The target is the bacterial endoribonuclease YbeY.

Target sequence: MSVDIMNESDTPVDEVEFVALARHVLDAMFVHPQAELEIRFVTTDVMTELHEQWLDEPGPTDVMSFPIDELRPGTEAEPSDEGMLGAVVLCPEVAAAQAREAGHSAVEEMLLLTTHGILHLLGYDHAEAAEEKEMFDLQRQLLLTFLAGA

Starting minibinder: SDAMIFILLLFILKNKKLQKEYIKELKSLKDKKIVDEIIKELEKYLKNGGSYNEFSEFVAKKVKLLSEEDKKKFMEFVKKVGSEEPKKFAKVR

Co-folded model of the target and the binder:
């Protein structure tokens, strides 16, 4: 299995759904089928620890991405190289608070954040306005096509 | 937490200097059998590849078997690596 889920939080998570989302995104981006990805759900305390240790920032955040092999999207004719994409770490408590602000469910927010985190592992960013538009348009398209097929 | 160990190992795999520092710090621990097992597993993974998730789980389980003194030393250098290795991290919103 190329996608692994580890729930270290107090919030129940449908791991089958998150594996399915991750594979949908990776397939759509033509990532090698054997490329590895870890998705972790953590408590607010653990996320605060990670945020402070790795970014030197106080308090929790909703998602952190840790790229490893710096894989990039492939094409239909030429999938990406095999390797370790990295990890996407989510905090369900923070996601739930953000979901209330955004007007959708905590699960929908976590699916969105997971999609966002995977795109970061694949080299997308949002430092510039055009870059932001491209990434967020793609993120929305991937999530909508996933939900439509579910 | 297992997440801290998992993330530490990701950075170590990217950087040969950190691999050497990691091995050196492991060798400073008192439980030589557990340390030797972790080092052997790291060397096997670096040579042959395989599942990162299985490798990291192996290390996490071995760390749990360390004495409390050795666990504390191990976690201290996890924190040291984290403070010295800024990485790109995603924030949504």

All structures and effects on binding here were computed, not measured, and reflect how a prediction model judged each interface.

## Design 1: I7A

I7A was predicted to reduce affinity sharply. In the binder's first helix, I7 had rested against the target's W54 and F66, and with alanine the binder could no longer be placed reliably. A lone methyl group was probably too small to fill the space beside those rings. I7 stayed.

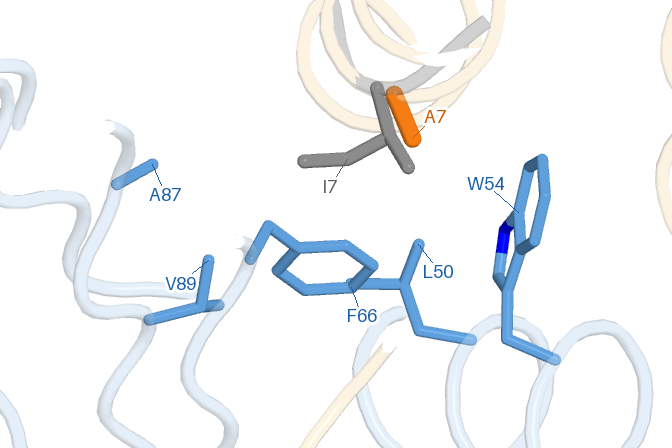
I7A with the old side chain in gray, the new one in orange, and target residues L50, W54, F66, A87 and V89 in blue. Throughout, dashed lines are the polar contacts of just the one model drawn; the text follows the consensus of the predictions, so the two can differ.

## Design 2: A3I and A90N

With A3I and A90N, predicted affinity held steady. Isoleucine settled against the target's R40, V42 and V46, which alanine had only grazed, and the new asparagine hydrogen-bonded to target H120. Losses elsewhere, including the bond from binder N53 to target E38, may have offset these gains. Neither change was kept.

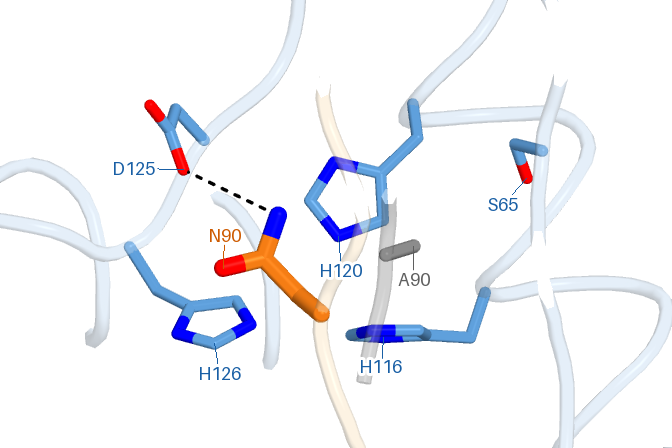
A90N beside target residues S65, H116, H120, D125 and H126.

## Design 3: F11Y and Y52I

According to the prediction, F11Y and Y52I made the binder better at holding the target. Binder Y11 preserved the aromatic contact with target W54 and F66, reached I68, and hydrogen-bonded to the backbone of P67, presumably through its added hydroxyl. Y52I gave up a backbone hydrogen bond to target E36 and contact with M84. The two changes were not tested separately, so neither can take the credit. Both were carried forward.

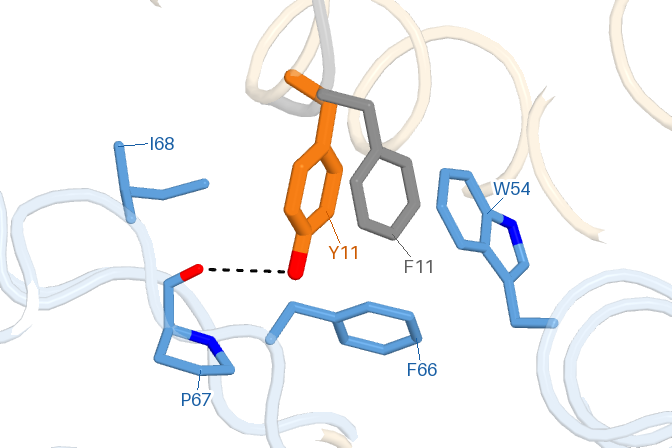
F11Y with target residues W54, F66, P67 and I68.

## Design 4: K14H

Adding K14H gave a complex predicted to be more stable than that of the best design so far. Lysine had leaned on target I68, whereas histidine touched both I68 and M84. A compact, largely neutral ring may suit these greasy loop residues better than a flexible, charged chain. K14H was kept.

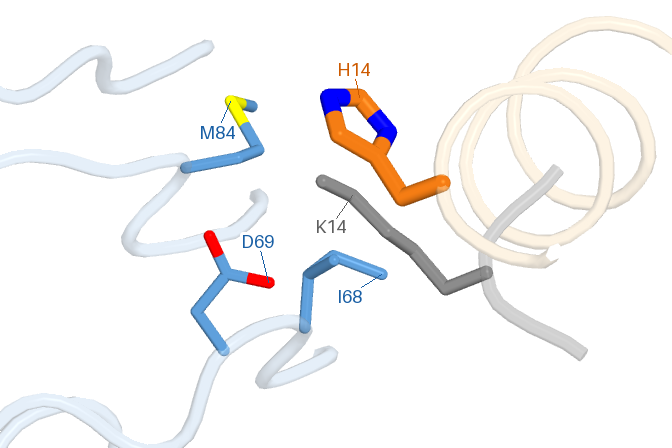
K14H near target residues I68, D69 and M84.

## Design 5: K88I

Against the best design so far, K88I was computed to be about equivalent. Lysine had only brushed target P67 and E70, while isoleucine lay against W54, L55 and F66. However, the binder shifted, and its F6, I52 and A90 lost contacts, which suggests a trade with little net benefit. K88 stayed.

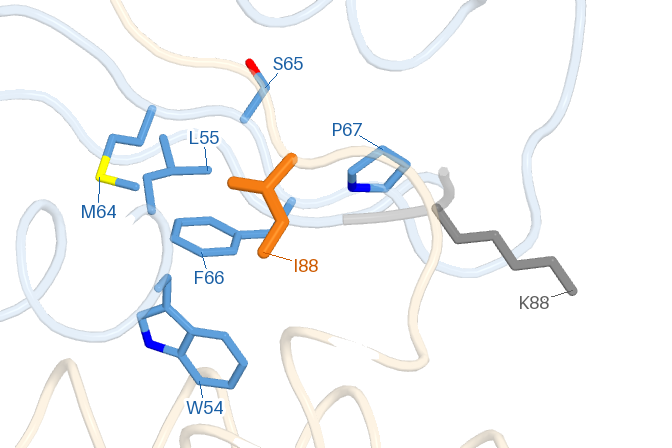
K88I, with the old binder laid onto the new pose, near target W54, L55, F66 and P67.

## Design 6: P86A

P86A registered as a predicted affinity gain. Proline, in the binder's fifth helix, had made no lasting target contact, while alanine reached W54. The backbone of binder K79 also bonded to that tryptophan, although binder Y11 lost touch with it. Alanine fits helices better than proline, so local geometry may have helped too. P86A was carried forward.

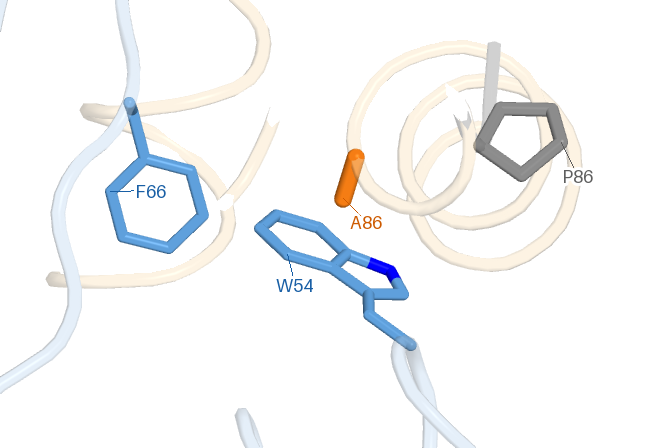
P86A, with the old binder laid onto the new pose, beside target W54 and F66.

## Design 7: S83D

S83D was an affinity-reducing change in the model. Serine had sat at the fringe of target Q53 and W54, and aspartate put a negative charge near target D56. That repulsion plausibly outweighed new backbone hydrogen bonds from the binder's tail to target H116 and H120. The change was dropped.

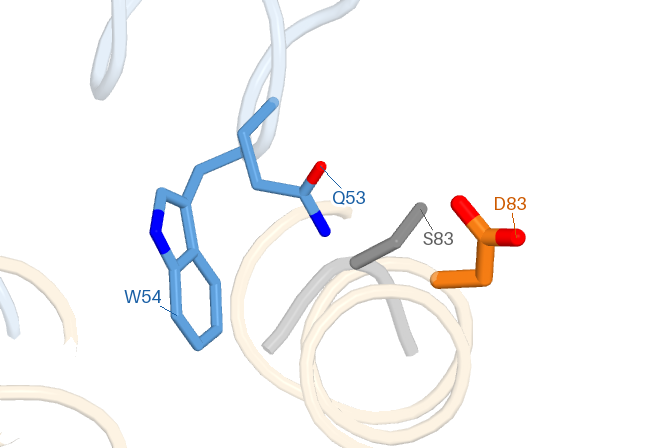
S83D next to target residues Q53 and W54.

## Design 8: H14L and N53F

When the binder carried H14L and N53F, its predicted affinity fell steeply. Binder H14 had contacted target I68 and M84, while binder N53 had touched target M6 and hydrogen-bonded to R40. The variant had no dependable placement, so there were no new contacts to interpret. Losing the histidine, crowding a polar site with phenylalanine, or both could have been responsible. Neither was kept.

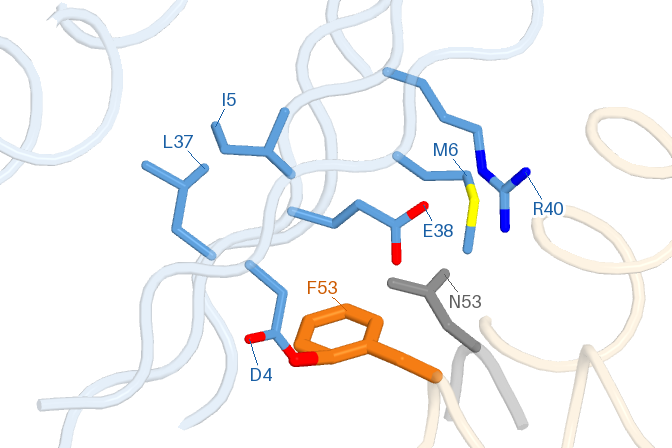
N53F among target residues D4, M6, E38 and R40.

## Design 9: V78I

V78I was predicted to make the binder worse at holding the target. Isoleucine made fuller contact with target W54 than valine had, but backbone hydrogen bonds from binder S1 to target E49 and from binder K79 to target W54 disappeared. The extra bulk may have nudged the binder out of its fit. V78 stayed.

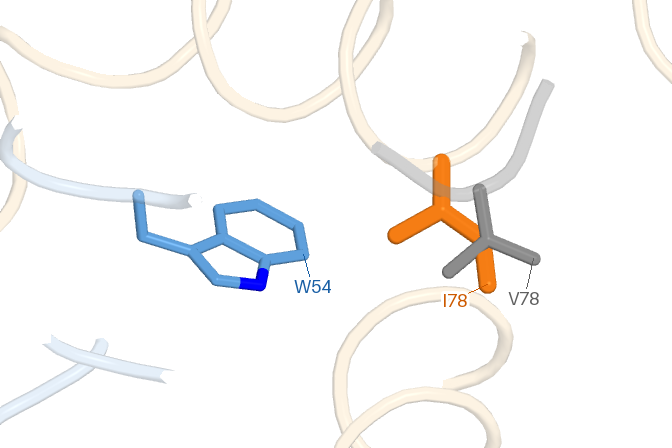
V78I beside target residue W54.

## Design 10: M4W and N53E

With M4W and N53E, the modelled complex was far less stable. Binder M4 had nestled against target E49, L50 and W54, but tryptophan engaged only E49, albeit with a hydrogen bond. N53E retained contact with target M6, lost the bond to R40 and brought a negative charge close to E38. Poorer hydrophobic fit and repulsion could each have contributed. Both changes were dropped.

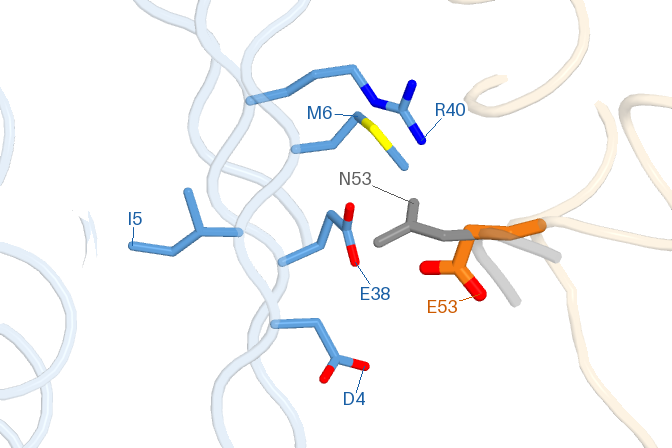
N53E with target residues D4, M6, E38 and R40.

## Design 11: M4Q

M4Q came out far worse in the prediction than the best design so far. Glutamine touched target L50 and Q53 but lacked methionine's contacts with E49 and W54. The two side chains are similar in length, so this single change suggests that the site prefers a nonpolar group to an amide. M4 stayed.

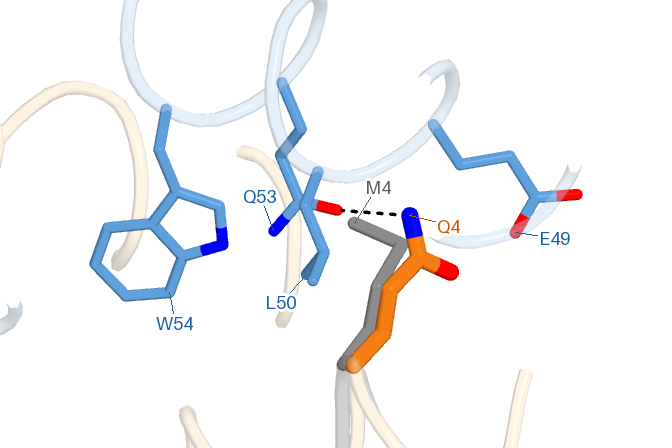
M4Q against target residues E49, L50, Q53 and W54.

## Design 12: I7V and N53L

I7V with N53L appeared to have little effect on predicted affinity. Valine still reached target W54 and F66, so a branched hydrophobic side chain seemed sufficient where alanine had not been. Leucine kept contact with target M6 but lost the hydrogen bond to R40, suggesting that this bond was dispensable, at least in this pairing. Neither change was adopted.

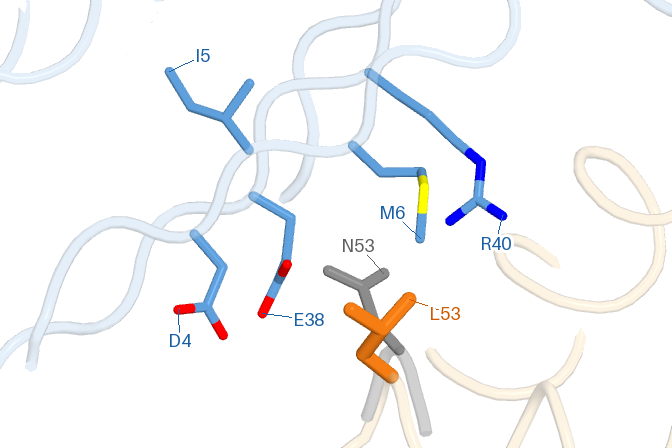
N53L near target residues D4, M6, E38 and R40.

## Design 13: S83T

S83T was computed to reduce affinity. Threonine hydrogen-bonded to the backbone of target Q53, which serine had hardly reached, while the bond from binder K79 to target W54 was lost. That bond had also vanished in design 12 without a net penalty, so the contacts do not really explain this result. S83 stayed.

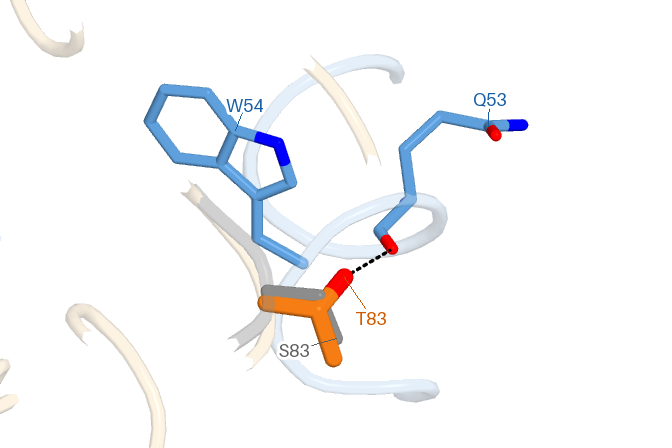
S83T alongside target residues Q53 and W54.

## Design 14: L13V

With L13V in the binder, predicted affinity rose. Neither leucine nor valine at this first-helix position touched the target consistently, and the gain came despite losing the bond from binder K79 to target W54. An indirect effect on how the helix sat is possible, but the contacts leave the cause open. L13V was kept.

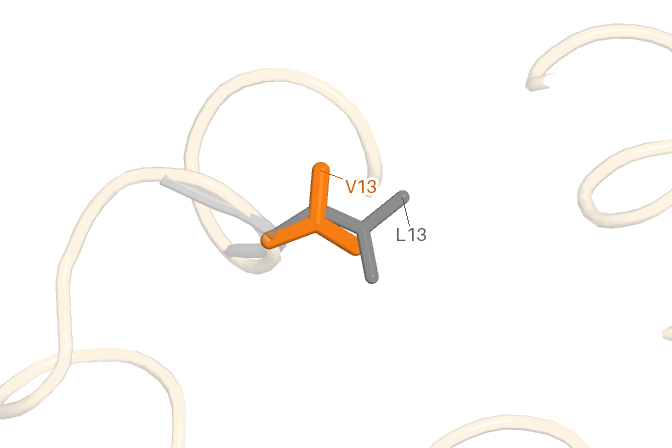
L13V, with no target residue close enough to be drawn.

## Design 15: V78W and K79V

The prediction had V78W and K79V making the binder much worse at holding the target. Tryptophan spread over target L50, Q53 and W54 but lost V78's backbone hydrogen bond to W54, while binder position 79 remained peripheral. Binder M4 also lost contact with target W54, so the large ring may have intruded on its site, although K79V could share the blame. Both were dropped.

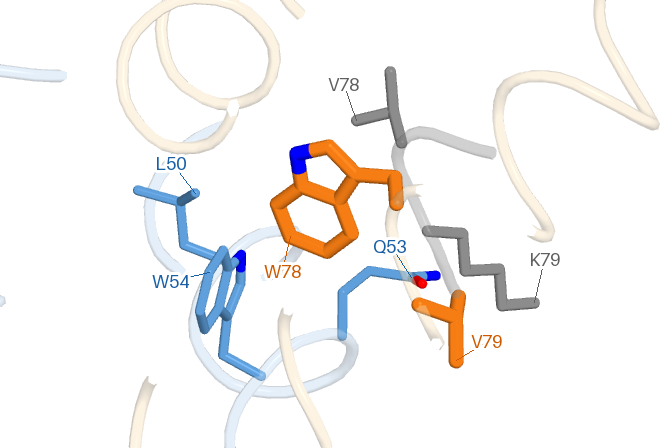
V78W and K79V with target residues L50, Q53 and W54.

## Design 16: F6S

After F6S, the complex was expected to be less stable. Phenylalanine had lain across E38 and R40 on a target strand. Serine hydrogen-bonded to R40 but no longer reached E38, which also lost its contacts with binder I52 and N53. The ring's broad surface was probably worth more than the new polar bond. F6 stayed.

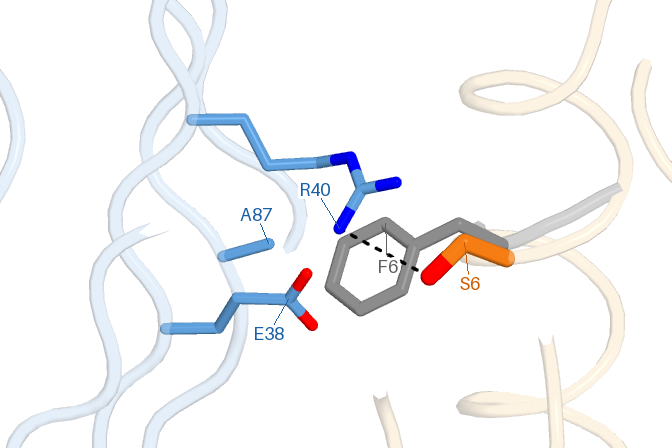
F6S beside target residues E38, R40 and A87.

## The best design and what the predictions favor

The best design was design 14, which carried F11Y, L13V, K14H, Y52I and P86A. It was predicted to bind far better than the starting minibinder, and its interface was modelled with confidence.

Final sequence: SDAMIFILLLYIVHNKKLQKEYIKELKSLKDKKIVDEIIKELEKYLKNGGSINEFSEFVAKKVKLLSEEDKKKFMEFVKKVGSEEAKKFAKVR

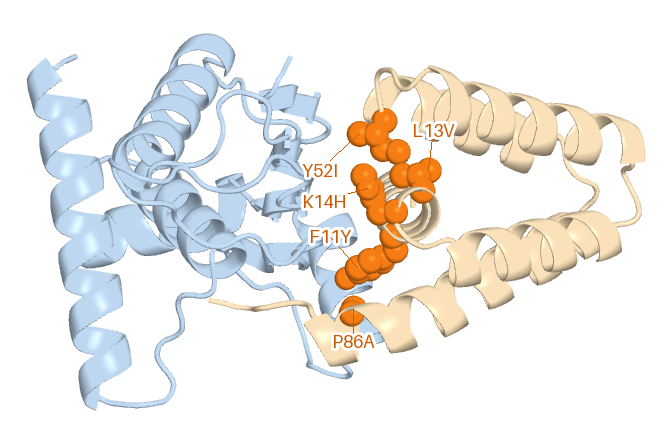
The whole final complex, with the target pale blue, the binder pale orange, and side chains that differ from the start as orange spheres.

The predictions favor a first helix that covers the target's hydrophobic surface at L50, W54, F66, I68 and M84. On the binder, that means a flexible, nonpolar methionine at 4, a branched hydrophobic residue at 7 and histidine in preference to lysine at 14, with L10 and Y11 alongside. Binder position 6 did better with an aromatic ring over target E38 and R40 than with serine.

In the fifth helix, facing target W54, the predictions favor modest side chains: valine at 78, serine at 83 and alanine at 86. Polar contacts completed the final model, with binder N53 bonding to target D4, E38 and R40. The binder's K87, K91 and R93 formed salt bridges with the target's D56, D125, and D62 and E109, respectively, though these binder positions were never varied.

The results argue against alanine at binder position 7, glutamine at 4, extra bulk at 78 or 83, and probably negative charges near target D56 or E38. Added contacts alone were a poor guide, since several variants gained them at the changed site and still fared no better or worse overall.